Side-chain substitutions in a minibinder against a RimI-like enzyme

The target is a ribosomal protein S18 acetylase RimI-like enzyme from Brucellaceae, and the sequence used here may be one domain of it.

Target sequence: MSENKAPLTAAWRLMQPSDLSEVHDMSCIVHPDFPEDPAIFADRLSVFAAGAFVLQGDKQLLGYSFSHPWMRFSAPALNTLLHQVPEGADSFYMHDVALLPQARAFGAARKLVTLLVETAEAHGFDSLSLVAVNGSQPYWEKQGFSVQDVPHLQKKLLSYSEDARFMMRNLAK

The starting binder, 66 residues long: MVTLRVKKDETREEGIRLFRRLRARLRREGRFDAAEALEAKWEAGMFAFLAAKRQGRAEDLIITVS

Predicted complex (target, then binder):
């Protein structure tokens, strides 16, 4: 029983304010080149709590995600407070996802995408959007996202990285 | 062969600075495979280090790449 059977280990749940310190630690480790202030994480949770999730393990968090309504062909600037979602939001934006290595074998990212699709549909959105960085485009393509050519975003995408791509997934219905 | 060492009494911020400094050095020297190996070991290693620190059982984090 020593190596191949695990107890119940992880489940996605809504983020709580008491999670924010561990979430910030994880962000700093997973995204060491893109430091964001702790206030950014509190802002994301406060702006749209229904789109903020953590992957709860036995004794620690194993991942987190922030998603929120946004304008379809737009992305927020890095390290910037939102304060509120826009009145005319017409897409569900996946702002950040982080998973520790031990969560990746669990299929946690696929489960998260399913959860976010359900959340977006429950709030009346017909698409998900994100900016793919760090060579992640092939992964998101497998999840049903496709690159969108959005000329007015070109400068902002380059400020993220040279390989940054704006991607969308249309939701059935 | 190069080694990243984060001492058990160093903060998260210092560990990140040490990691980024060594990664930058490897990239400047054209050692891109070593930099990639360092990144792959960093996430699990640093998380385990911080978890051990919270439990009062910290040991130095040592990551070696070739």
């Amino acid at each position: 029983m020593s190596e191949n059977k695990a107890p119940l280990t992880a489940a996605w749940r809504l983020m709580q304010p008491s999670d924010l310190s561990e979430v910030h630690d994880m962000s700093c480790i997973v995204h060491p080149d893109f430091p964001e202030d702790p206030a950014i994480f509190a802002d994301r949770l406060s702006v749209f709590a229904a789109g903020a999730f953590v992957l709860q393990g036995d004794k620690q968090l194993l991942g987190y995600s922030f998603s929120h309504p946004w304008m379809r062909f737009s992305a927020p600037a890095l390290n910037t407070l939102l304060h509120q979602v826009p009145e005319g939001a017409d897409s569900f934006y996946m702002h950040d996802v982080a998973l520790l290595p031990q969560a990746r074998a669990f299929g946690a990212a696929r489960k998260l995408v399913t959860l976010l699709v359900e959340t977006a549909e429950a709030h009346g959105f017909d698409s998900l959007s994100l900016v793919a960085v760090n060579g992640s485009q092939p992964y998101w393509e497998k999840q049903g996202f496709s690159v969108q050519d959005v000329p007015h975003l070109q400068k902002k995408l380059l400020s993220y990285s040279e390989d940054a791509r704006f991607m969308m997934r249309n939701l059935a219905k | 062969m190069v080694t990243l060492r984060v001492k058990k009494d160093e903060t998260r911020e210092e560990g990140i600075r040490l990691f980024r400094r060594l990664r930058a050095r490897l990239r400047r020297e054209g050692r891109f495979d070593a930099a990639e190996a360092l990144e792959a070991k960093w996430e699990a290693g640093m998380f385990a280090f911080l978890a051990a620190k919270r439990q009062g059982r910290a040991e130095d984090l040592i990551i070696t790449v070739s």

The site on the target includes a helical stretch carrying acidic E22 and D25 and nonpolar M26, C28, I29 and V30, followed by loop residues P32 and D33. The segments from K59 to L61 and from L99 to Q102 also contribute.

The binder faces this surface with R12, I16, F19, R20 and R23 on its first helix, and W42, E43, M46, F47 and L50 on its second. Each design makes one substitution in the best design so far, initially the starting sequence, and is compared with it. Every structure and effect on binding described here comes from computation, not experiment.

What does W42I do on the binder's second helix? The modelled interaction gets much weaker. Tryptophan donates a hydrogen bond to the backbone of target I29, and with isoleucine the binder cannot be placed reliably. Isoleucine has neither the ring NH nor the broad surface, and either loss could matter.

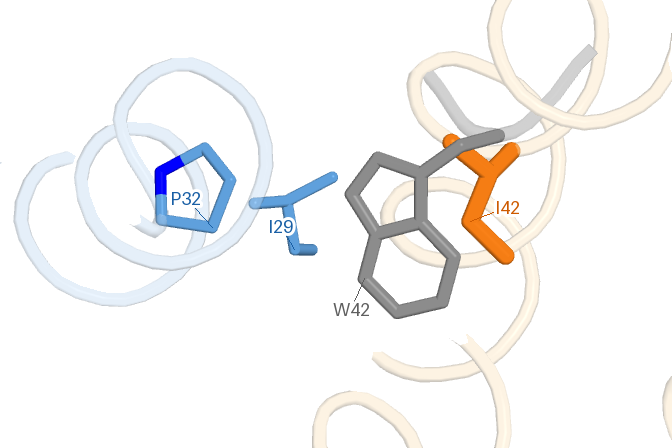
W42I near target I29 and P32, with the old side chain in gray, the new one in orange and target residues in blue. Here and below, any dashes link polar atoms that lie close in one sampled model; the text goes by what most predictions agree on, which may be fewer bonds.

How does F47N, further along that helix, fare? The modelled interaction stays about the same, and phenylalanine is kept. Its ring rests against target Q60 and L100, whereas asparagine touches I29 and hydrogen-bonds to Q60. Binder W42, E43 and R54 also gain contacts with target P32, I29 and E22, respectively, which may offset the missing ring.

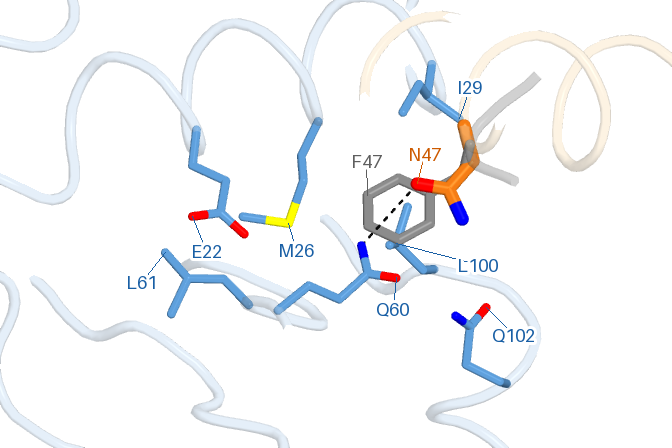
F47N with target residues including I29, Q60 and L100.

What about L50V, another turn along? It is expected to hurt. Leucine lies against target I29, while the valine design has no dependable predicted arrangement. Valine is shorter and less comfortable in a helix, so hydrophobic character alone is probably not enough.

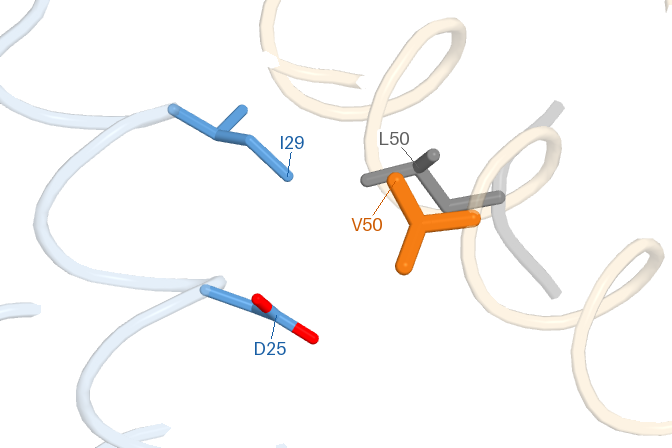
L50V beside target D25 and I29.

On the first helix, what comes of I16W? The modelled interaction becomes far weaker. Isoleucine sits against target C28, and with tryptophan the binder's position is uncertain. The large ring may not fit where the compact side chain does.

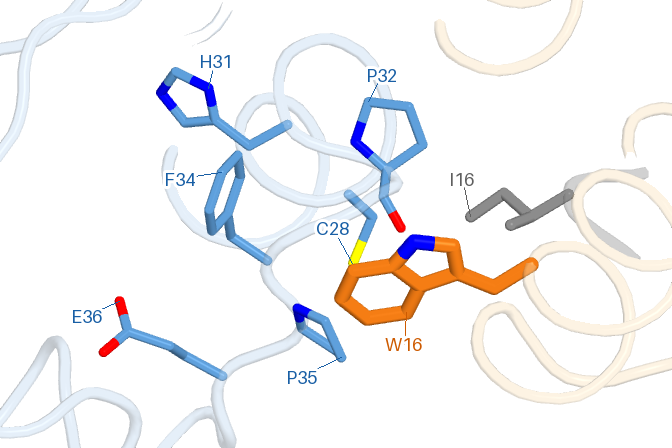
I16W with target residues including C28, H31 and P32.

What if binder position 47 takes a charge, with F47D? This is expected to hurt badly. The ring's contacts with target Q60 and L100 give way to a complex that cannot be modelled with confidence. Since similarly sized asparagine is tolerated, the likely problem is a negative charge on a largely nonpolar patch bordered by acids.

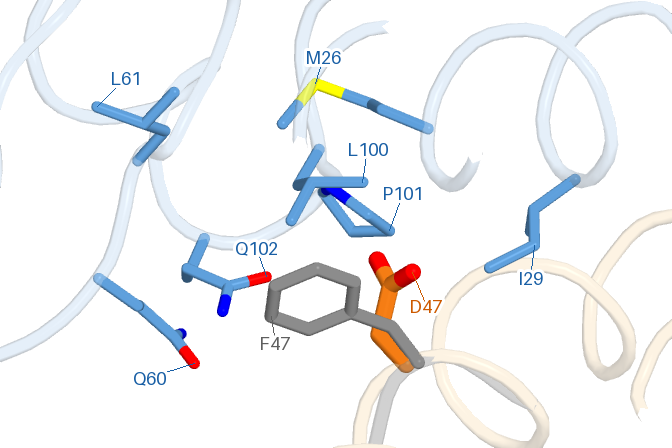
F47D laid onto the earlier design's pose, near target I29, Q60 and L100.

How does the binder respond to L50W? The modelled interaction weakens sharply, and no clear arrangement replaces the one in which leucine meets target I29. With smaller valine also unfavorable, this position seems to need something close to leucine's size and shape.

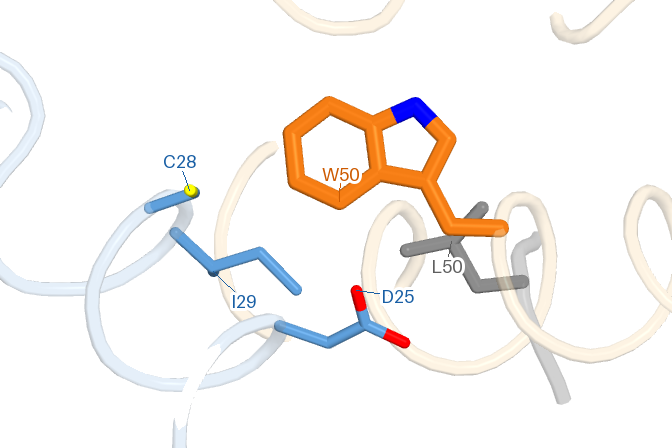
L50W beside target D25, C28 and I29.

Does R20V, on the first helix, make a difference? It is expected to have little effect, and arginine stays. The salt bridge to target D33 disappears, and valine only grazes P32 and D33. That bridge appears dispensable, perhaps because binder R23 also pairs with D33.

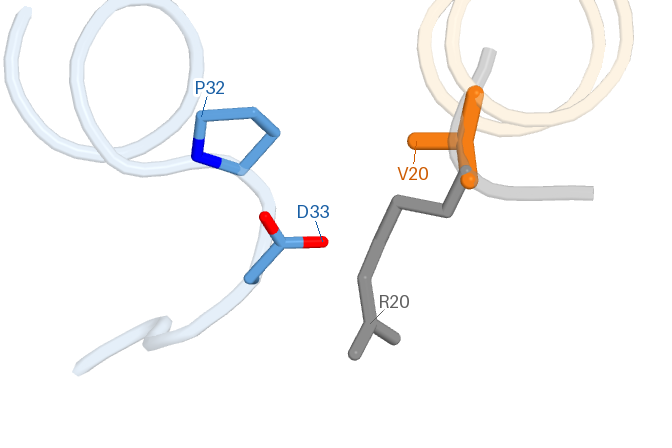
R20V next to target P32 and D33.

What happens with R54W on the second helix? It is expected to hurt a great deal. Arginine only brushes target E22, D25 and Q60, yet the tryptophan design has no trustworthy placement. Such light contacts do not explain the drop, though losing a positive charge near acids or adding bulk could contribute.

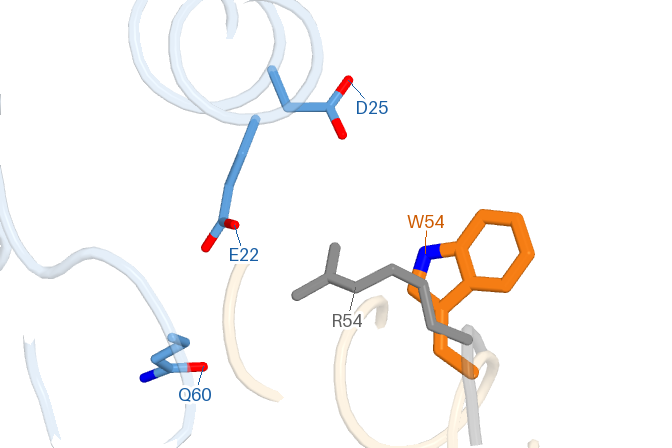
R54W laid onto the earlier design's pose, near target E22, D25 and Q60.

And R20N, back on the first helix? The modelled interaction gets weaker. Arginine pairs with target D33, while asparagine leaves the binding geometry unresolved. Charge loss alone cannot account for this, because valine is tolerated. Asparagine's low preference for helices may play a part.

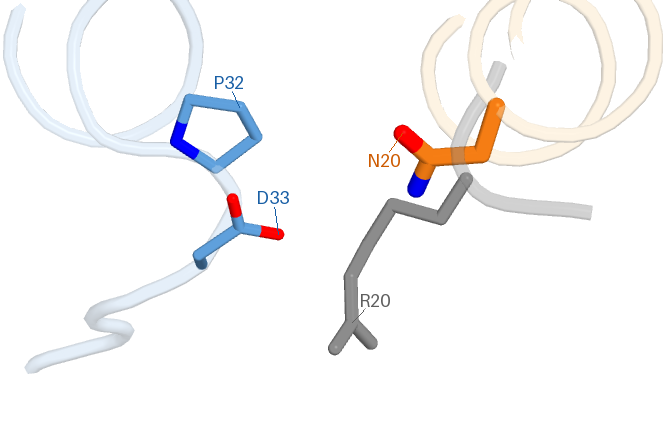
R20N next to target P32 and D33.

What is the effect of M46E on the second helix? It is expected to hurt severely. Methionine presses against target I29, and with glutamate no convincing complex emerges. Burying a carboxylate against a hydrocarbon side chain is probably costly.

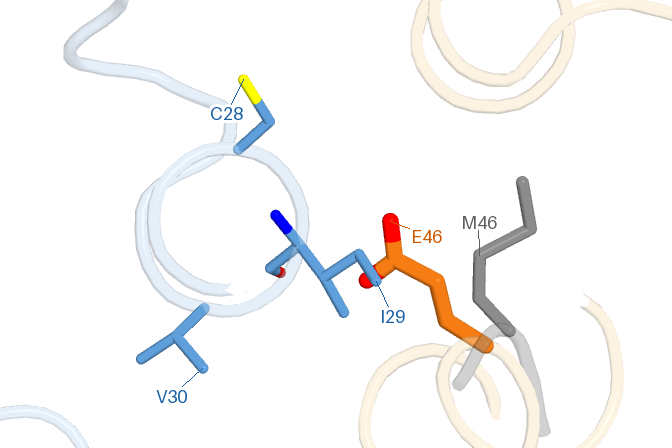
M46E laid onto the earlier design's pose, near target C28, I29 and V30.

What about the opposite charge, M46R? The modelled interaction again gets much weaker. Methionine's contact with target I29 has no reliably modelled replacement. Both charges fare poorly, which suggests that this position needs a nonpolar side chain. The starting sequence is still the best design so far.

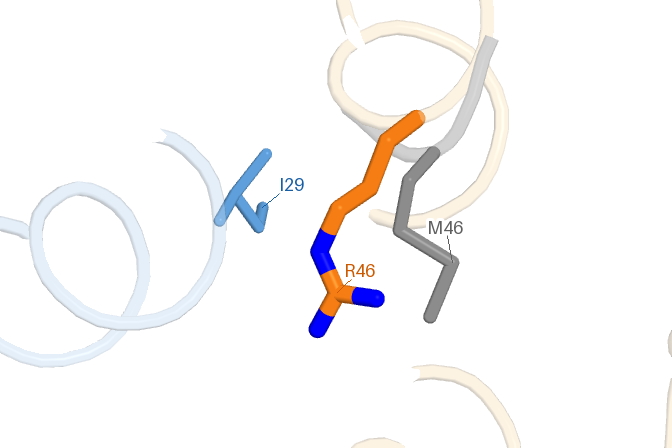
M46R laid onto the earlier design's pose, near target I29.

How does R20K fare on the first helix? The modelled interaction gets much stronger, and this becomes the best design so far. In place of arginine's salt bridge to target D33, lysine lies against P32 and hydrogen-bonds to its backbone. Its slender chain and terminal amine may fit this loop in a way that broader arginine and shorter valine and asparagine cannot.

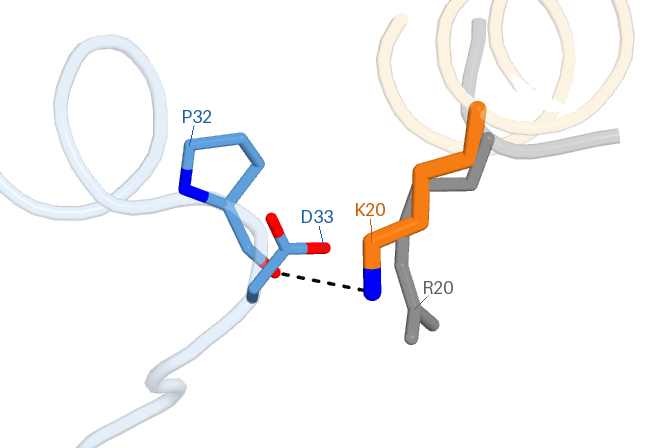
R20K next to target P32 and D33.

With K20 in the binder, what does nearby R23M do? It is expected to hurt, so arginine stays. R23 forms a salt bridge with target D33, while methionine finds no lasting contact. Binder E43 gains a contact with target I29, but this apparently does not make up for the lost charge pair.

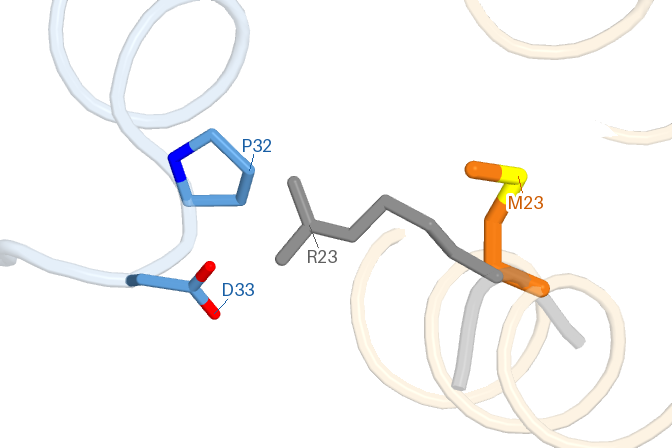
R23M next to target P32 and D33.

What does F47V do in this background? The modelled interaction gets weaker, and the substitution is dropped. Phenylalanine here spans target E22, D25, M26, I29, Q60 and L100. Valine keeps only M26, I29 and L100, and binder E43 loses touch with target P101. Valine probably suffers because it covers less surface and cannot offer the hydrogen bond that asparagine makes in the earlier background.

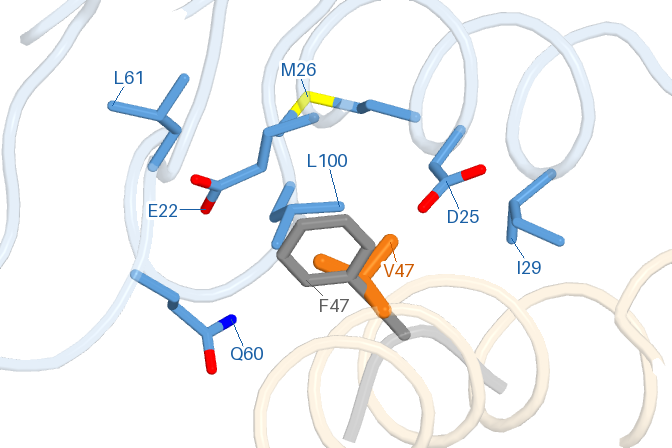
F47V among target E22, D25, M26, I29, Q60, L61 and L100.

What follows from A51R on the second helix? It is expected to help, and it is carried forward with K20. Alanine makes no consistent contact with the target. Arginine forms a salt bridge with target E22, hydrogen-bonds to the backbone of K59 and leans on Q60, while binder E43 gains a contact with target I29. The long, positive side chain seems to extend the interface to partners beyond alanine's reach.

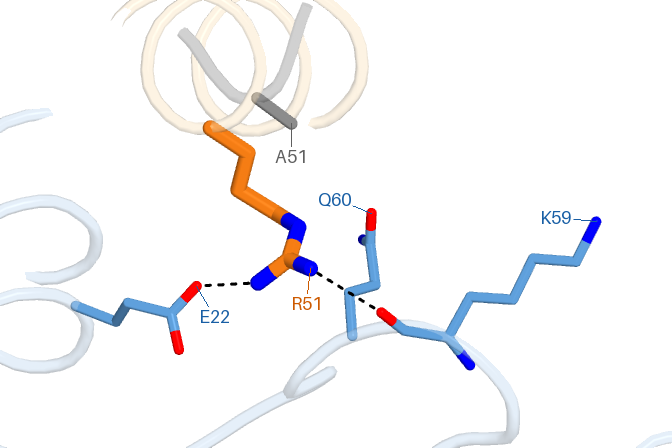
A51R near target E22, K59 and Q60.

Does E43Q, on the same helix, change anything? The modelled interaction gets stronger, so Q43 joins K20 and R51 in the best design so far. Glutamate and glutamine both rest against target I29, V30 and P101, so these contacts do not explain the gain. A neutral amide may be easier to bury among nonpolar residues, and binder R51 also adds close packing against target E22.

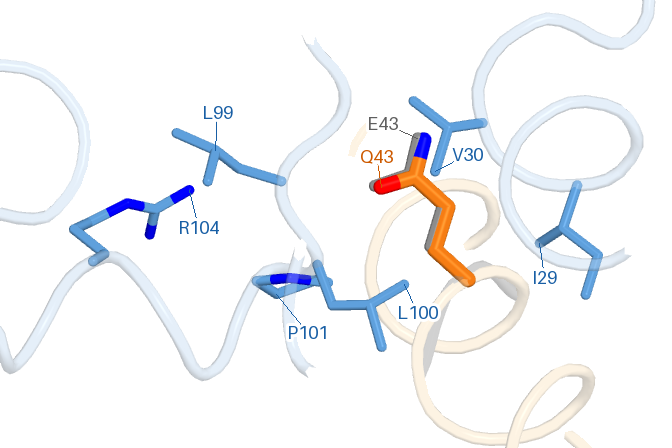
E43Q with target residues including I29, V30, P101 and R104.

How about R12K on the first helix? The modelled interaction is essentially unchanged, and arginine is retained. Both side chains hydrogen-bond to target H24, lie against D25 and C28, and form a salt bridge with D25. Either long, positive residue appears able to do this job.

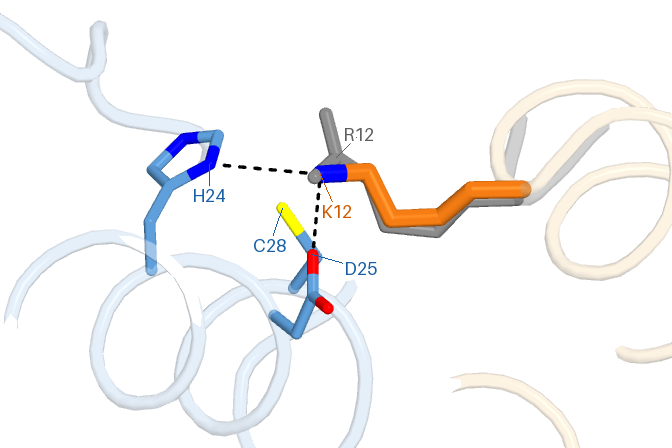
R12K near target H24, D25 and C28.

What does Q43R do on the second helix? It is expected to hurt greatly, so glutamine stays. Arginine still meets target V30 and P101 and adds a hydrogen bond to the V30 backbone, but loses I29. Elsewhere, binder F19, A44 and F47 gain contacts with target P32, Q102 and D25, respectively. However, binder K20 loses the salt bridge to target D33 that it has in the best design so far, and binder R51 loses its packing against target E22. The bulky, charged side chain may shift the binder enough to disturb distant contacts.

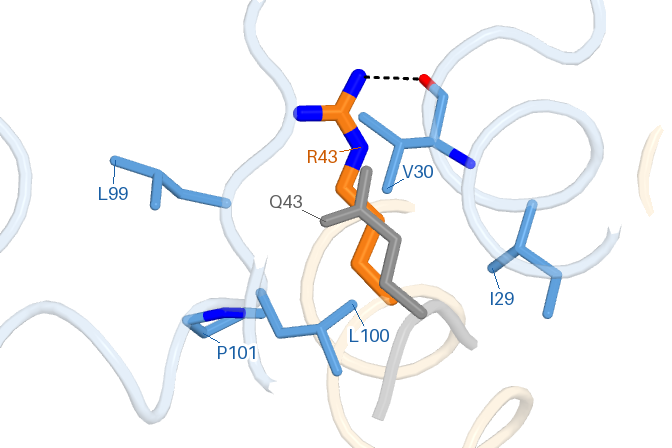
Q43R among target I29, V30, L99, L100 and P101.

The best design overall combines R20K, A51R and E43Q. Its interface is modelled with confidence, and its predicted interaction is much stronger than that of the starting design.

Final sequence: MVTLRVKKDETREEGIRLFKRLRARLRREGRFDAAEALEAKWQAGMFAFLRAKRQGRAEDLIITVS

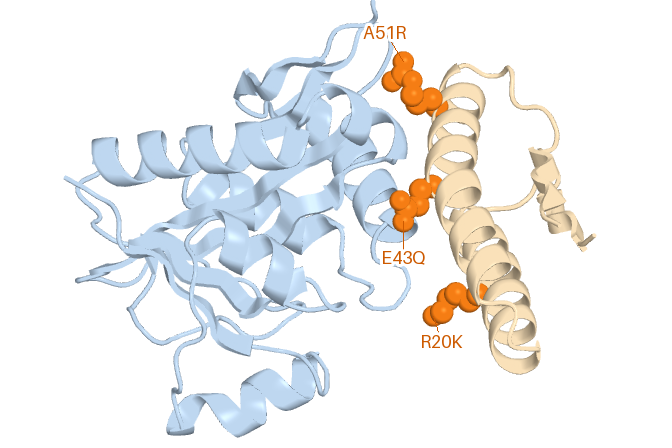
The whole final complex, with the target in pale blue, the binder in pale orange and the side chains from R20K, E43Q and A51R as orange spheres.

The predictions favor a closely fitted, uncharged center around target C28 and I29. On the binder, that means compact I16, W42 with its hydrogen bond to the target backbone, nonpolar M46 and medium-sized L50. Position 47 is well served by phenylalanine, although asparagine is tolerated in the starting background, and position 43 prefers neutral glutamine to either charged residue tried.

Around that center, the predictions favor long, positive binder side chains: arginine or lysine at 12 for target D25, lysine at 20 and arginine at 23 for the target loop at P32 and D33, arginine at 51 for target E22, and arginine at 54, which reaches target S21 and D25 in the final model. They argue against tryptophan at binder positions 16, 50 or 54, isoleucine at 42, valine at 47 or 50, asparagine at 20 and methionine at 23, and against placing an acid at 47 or either charge at 43 or 46.